Q: The target is translation initiation factor IF-5A: MFTGNADKSTQSGPDDTMPGTTRVEIRTLKVGRYVALEENAYKILSMSKSKPGKHGSAKARIELEDIFTGQKKSHVGTVTDTIHVPMIEKGSAIVTHIQGNELHAMDNKTYETLILPMDSELNLVAGGEVQWMEAMGRYKVTRDH

The starting design is a 76-residue minibinder: SPRPPPEPSREREAADEAADAAVGGVDGERRILARRLRRFEALFNWFLREGIPLSPRSIRRMRRLIRRAKRQLRAL

How does it sit on the target?

A: Its second and third helices lie across the target's strands and adjoining loops. Binder Phe40, Leu43 and Leu65 cover a patch formed by target Ile94, Thr96 and Met106, while binder Leu33, Arg36 and Ala69 gather around target Tyr111. All structures and binding effects here are computed, not measured.

Q: Binder Glu7, in the opening loop, hydrogen-bonds to target His97. If we make E7Y, do we lose affinity?

A: No, predicted affinity is kept. Tyrosine finds no lasting contact, so that hydrogen bond seems dispensable. The starting design remains the parent, which only a better variant replaces.

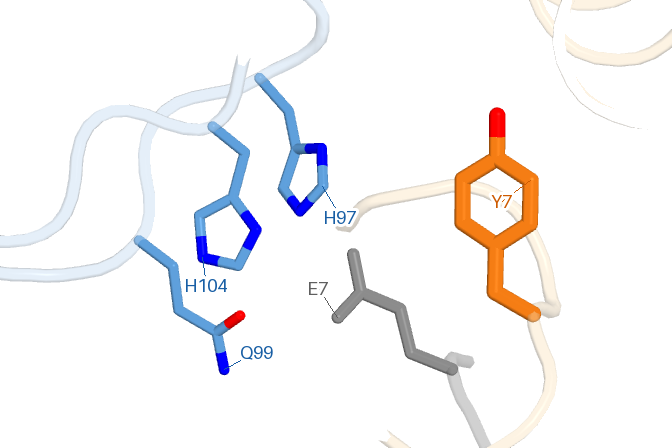
E7Y beside target His97, Gln99 and His104, with the old side chain gray, the new one orange and target residues blue. Throughout, dashed lines are the polar contacts of just the one model drawn; the text goes by what most predictions agree on, which may be fewer bonds.

Q: Binder Ala69, in helix 3, rests against target Tyr111. Tell me plainly whether A69G helps or harms binding.

A: It helps, in the prediction, and this variant becomes the parent. The Gly69 backbone hydrogen-bonds to Tyr111, and binder Leu37, Arg39 and Phe40 gain contacts with target Tyr111, Met106 and Ile94, respectively. Glycine usually costs helix stability, but removing the methyl group probably lets the helices settle closer.

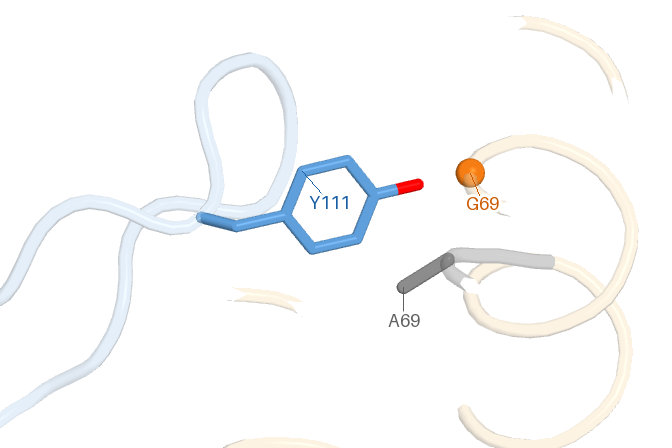
A69G beside target Tyr111.

Q: Binder Arg10, in helix 1, lies against target Ile115. Suppose R10F were present. Would this be a poorer binder?

A: No, it is predicted to be about as good, and the parent stays. Phenylalanine makes no persistent contact, suggesting that touching Ile115 adds little.

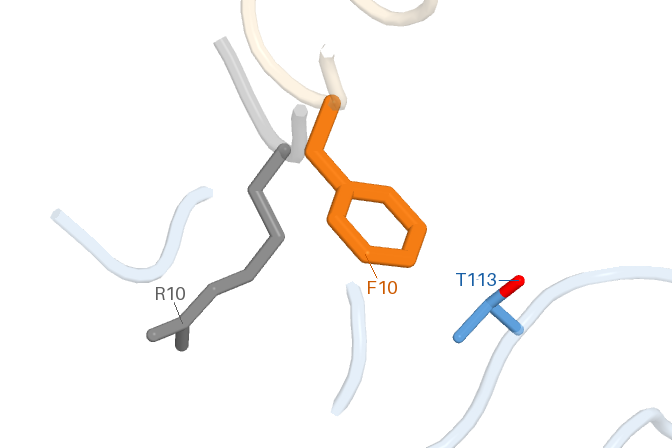
R10F near target Thr113, with the old binder laid onto the new pose.

Q: Binder Arg61, in helix 3, forms a salt bridge with target Glu129. What consequence does R61L have?

A: Predicted binding becomes stronger, and R61L joins A69G in the parent. Leucine lies against target Ile94 and Glu129, while binder Arg39 loses its contacts with target Met106 and Thr113. Covering the nonpolar Ile94 may be worth more than a salt bridge that must compete with water.

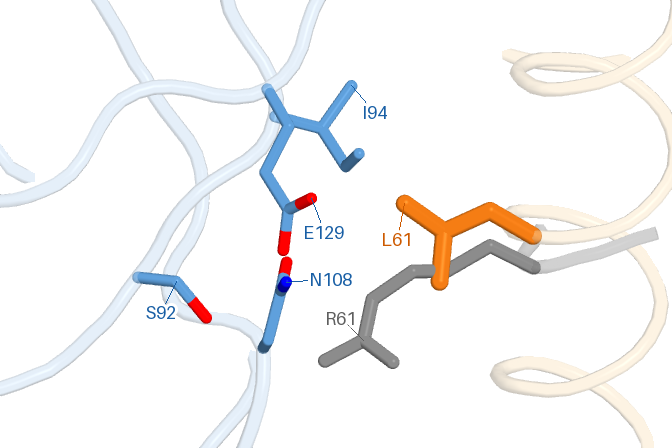
R61L among target Ser92, Ile94, Asn108 and Glu129.

Q: Binder Arg39, in helix 2, now only grazes target Met106. Does R39V reduce affinity?

A: No, computed affinity seems steady. Valine does sit against Met106, but the added contact brings no evident benefit, and the parent keeps arginine.

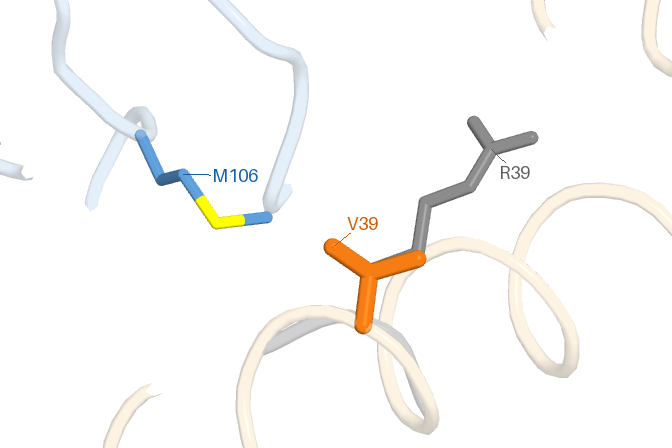
R39V beside target Met106.

Q: Binder Gly69 has its backbone hydrogen bond to target Tyr111. Would the G69F variant bind less well than the parent?

A: Yes, far less well by prediction, so glycine stays. Phenylalanine keeps the bond and leans on Tyr111, and binder Arg36 gains a salt bridge with target Glu112, but binder Leu33 loses Tyr111. With glycine ahead of both alanine and phenylalanine, a side chain here probably obstructs the fit around that tyrosine.

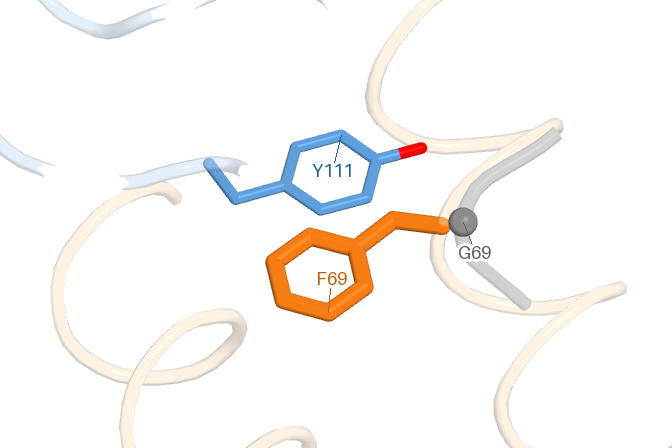
G69F beside target Tyr111.

Q: Binder Arg36, in helix 2, hydrogen-bonds to the backbone of target Thr110 and lies along Tyr111 and Glu112. If we make R36W, do we lose affinity?

A: Yes, predicted affinity falls, and arginine is retained. Tryptophan touches target Met106 and Tyr111 and bonds to the Asp107 backbone. Binder Leu37 and Leu65 lose their contacts with Tyr111, although other contacts appear, including a hydrogen bond to it from binder Gln72. The rigid ring may disturb a fit that flexible arginine accommodates.

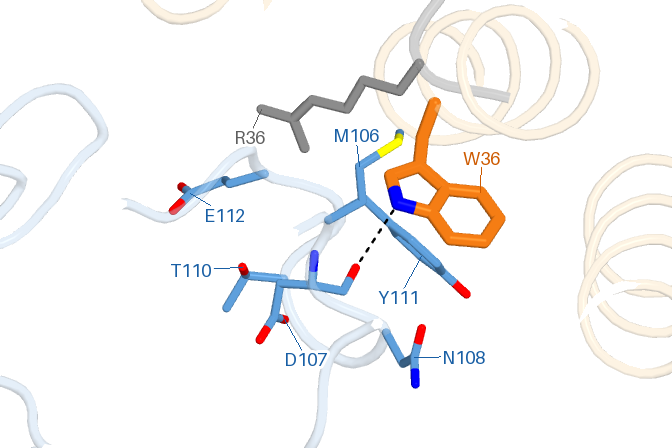
R36W among target Met106, Asp107, Asn108, Thr110, Tyr111 and Glu112.

Q: Binder Glu13, in helix 1, hydrogen-bonds to target Thr113. Does E13H help or harm?

A: Neither, really, in the model, so the parent stands. Histidine only brushes Thr113, which suggests that the bond contributes little.

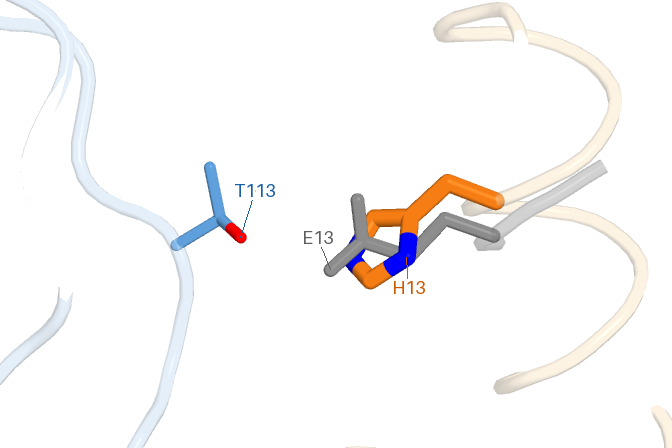
E13H beside target Thr113.

Q: Binder Arg68, in helix 3, hydrogen-bonds to the backbone of target Asn108. Suppose R68H were present. Would binding be poorer?

A: No, it is expected to be about as good as before, and the parent is unchanged. Histidine gives up the bond and just skims target Tyr111. Water may satisfy the freed backbone about as well as arginine does.

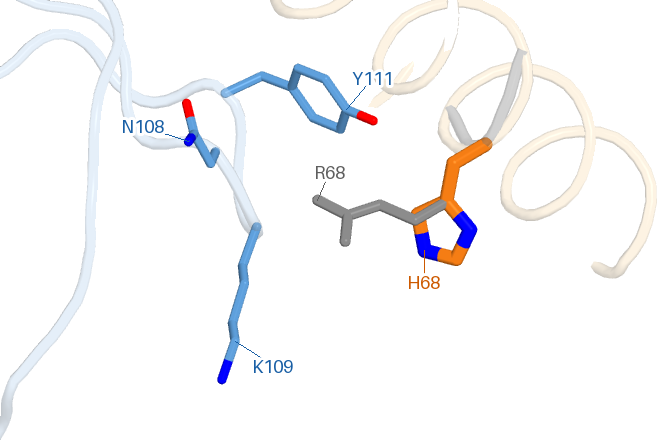
R68H near target Asn108, Lys109 and Tyr111.

Q: Binder Leu65, in helix 3, touches target Asn108, and its backbone hydrogen-bonds to target Tyr111. What does L65F do to binding?

A: Modelled binding becomes weaker, so leucine stays. Phenylalanine keeps the bond and reaches target Ile94, Met106, Asn108 and Tyr111, and binder Met62 and Arg68 also gain contacts. However, binder Phe40 loses target Tyr111, and binder Phe47 loses target Gly127. The larger ring may make its contacts at the expense of helix 2.

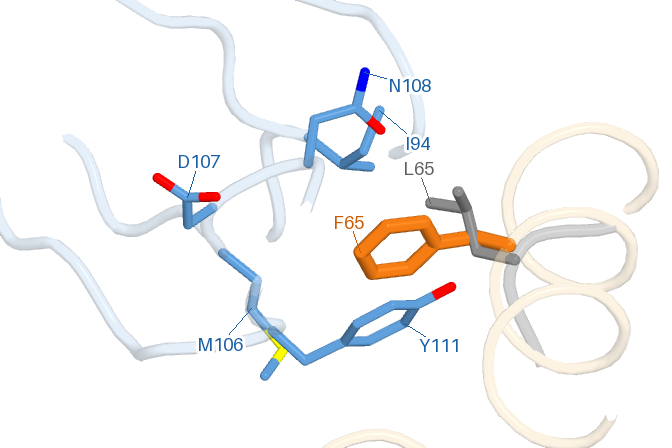
L65F among target Ile94, Met106, Asp107, Asn108 and Tyr111, with the old binder laid onto the new pose.

Q: Back at binder Arg68, with its bond to the target Asn108 backbone, does R68Q reduce affinity?

A: No, predicted affinity seems steady, and the parent stays. Like histidine, glutamine loses the bond and scarcely reaches target Tyr111, further suggesting that this position is tolerant.

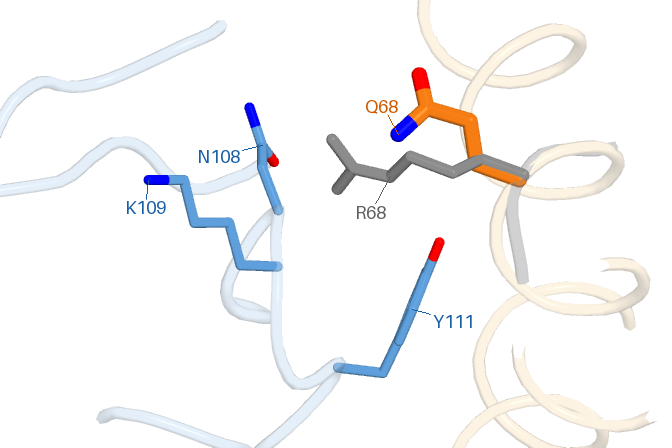
R68Q near target Asn108, Lys109 and Tyr111.

Q: E13N shortens the binder side chain that bonds to target Thr113 and removes its charge. Would this variant bind less well than the parent?

A: No, about as well by prediction, and it is not carried forward. Asparagine holds no stable contact, so both substitutions here point to an optional bond.

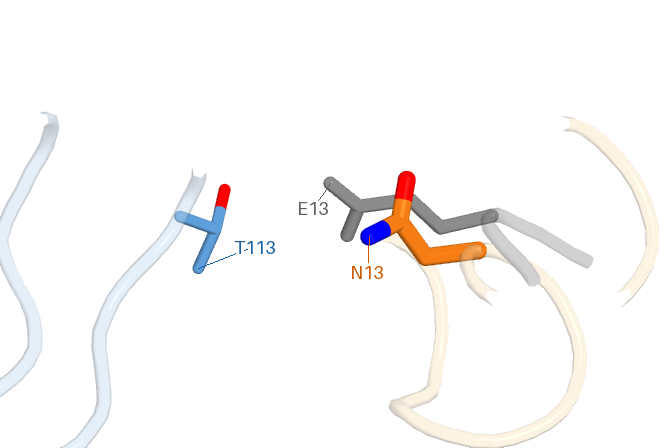
E13N beside target Thr113.

Q: Binder Ile52, in the loop between helices 2 and 3, has only glancing contact with target Ala126. If we make I52V, do we lose affinity?

A: No, computed affinity is kept, and so is the parent. Valine meets Ala126 just as lightly, while binder Phe47 picks up target Thr96. The position is probably too peripheral for a methyl group to matter.

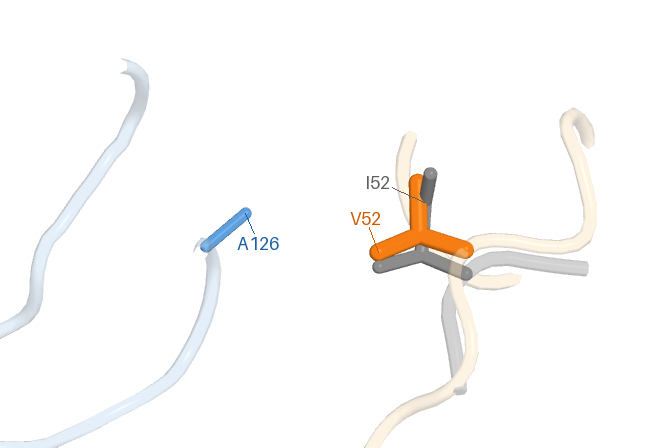
I52V beside target Ala126.

Q: Binder Phe40, in helix 2, sits against target Ile94, Met106 and Tyr111. Tell me plainly whether F40E helps or harms.

A: It harms predicted binding, and phenylalanine stays. Glutamate still touches Met106 and Tyr111 but loses Ile94. It covers less of this nonpolar patch and probably pays for drawing a charge out of water without a partner.

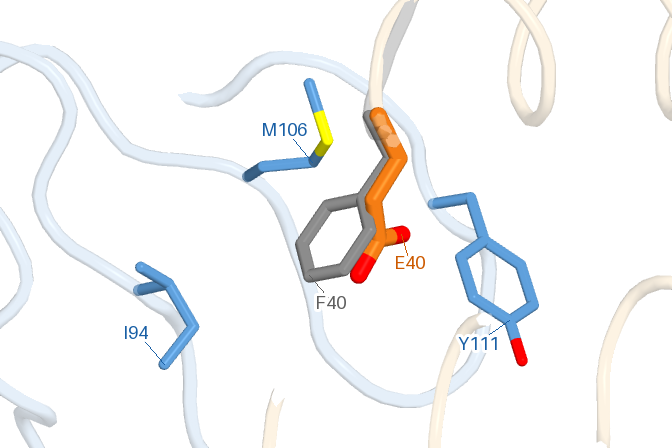
F40E among target Ile94, Met106 and Tyr111.

Q: In the current parent, binder Arg10 forms a salt bridge with target Glu102 besides touching Ile115. Would R10H make a poorer binder?

A: No, one modelled as about equally good, leaving the parent in place. Histidine keeps the Ile115 contact without the salt bridge. Taken with R10F, this suggests that the charge is not needed.

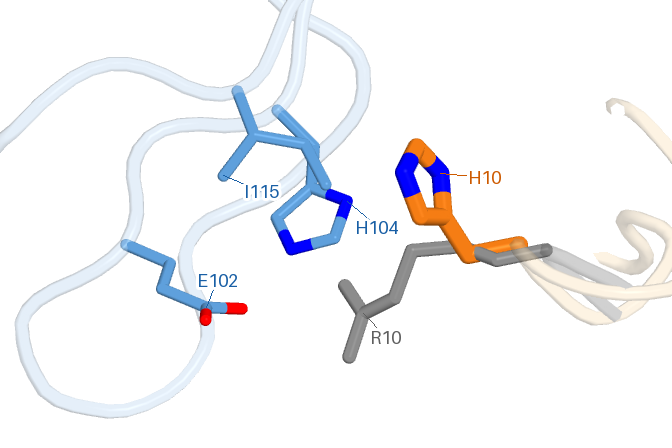
R10H near target Glu102, His104 and Ile115.

Q: Binder Pro5, in the opening loop, rests on target His97. What consequence does P5A have?

A: Essentially none is predicted, and the parent keeps proline. Alanine only grazes target Thr96 and His97. As with E7Y, this loop appears to contribute little.

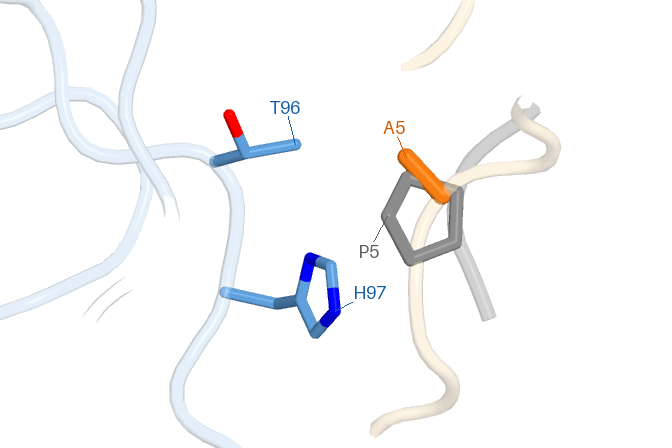
P5A beside target Thr96 and His97.

Q: Binder Leu61 lies against target Ile94 and Glu129. Does L61Y reduce affinity?

A: Yes, predicted affinity decreases greatly, so leucine stays. Tyrosine keeps both contacts, reaches target Asn108, and hydrogen-bonds to Asn108 and Glu129, so the contacts do not explain the loss. Since leucine outranks both arginine and tyrosine, the site may prefer a compact, nonpolar side chain.

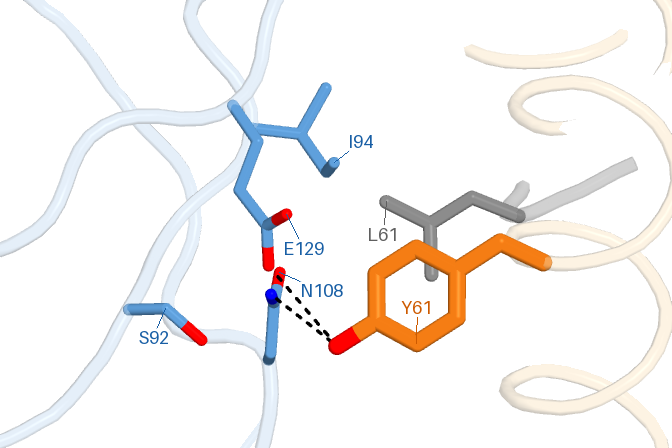
L61Y among target Ser92, Ile94, Asn108 and Glu129.

Q: Which design ranks best overall?

A: The one carrying A69G and R61L. It is predicted to bind far better than the start, and its interface is modelled with confidence: SPRPPPEPSREREAADEAADAAVGGVDGERRILARRLRRFEALFNWFLREGIPLSPRSIRLMRRLIRRGKRQLRAL

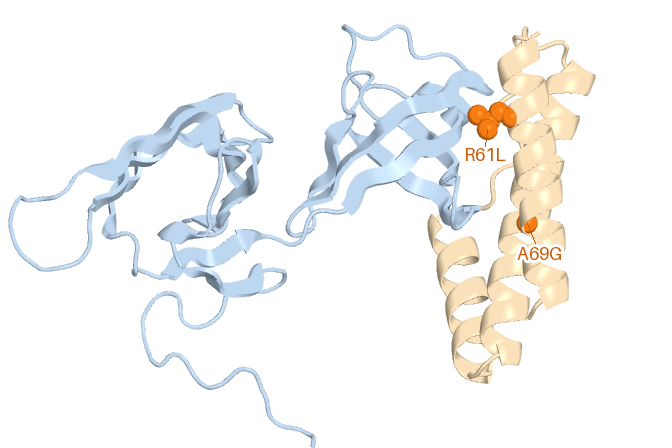
The final complex, with the target pale blue, the binder pale orange and the side chains that differ from the start as orange spheres.

Q: What does this target want from a binder?

A: The predictions favor helices 2 and 3 fitting closely over target Ile94, Met106 and Tyr111. On the binder, that means glycine at 69 to leave room for the tyrosine, leucine at 61 and 65, a nonpolar ring at 40, and a long, flexible arginine at 36 reaching the target's Thr110 backbone. Binder positions 5, 7, 10, 13, 39, 52 and 68 tolerate the substitutions tried, often even when a polar bond is lost.

They disfavor a negative charge at 40 and the bulky aromatics tried at 36, 61, 65 and 69. Each of those rings makes new contacts yet lowers predicted affinity, so on this surface, choose side chains that fit the space over those that simply touch more.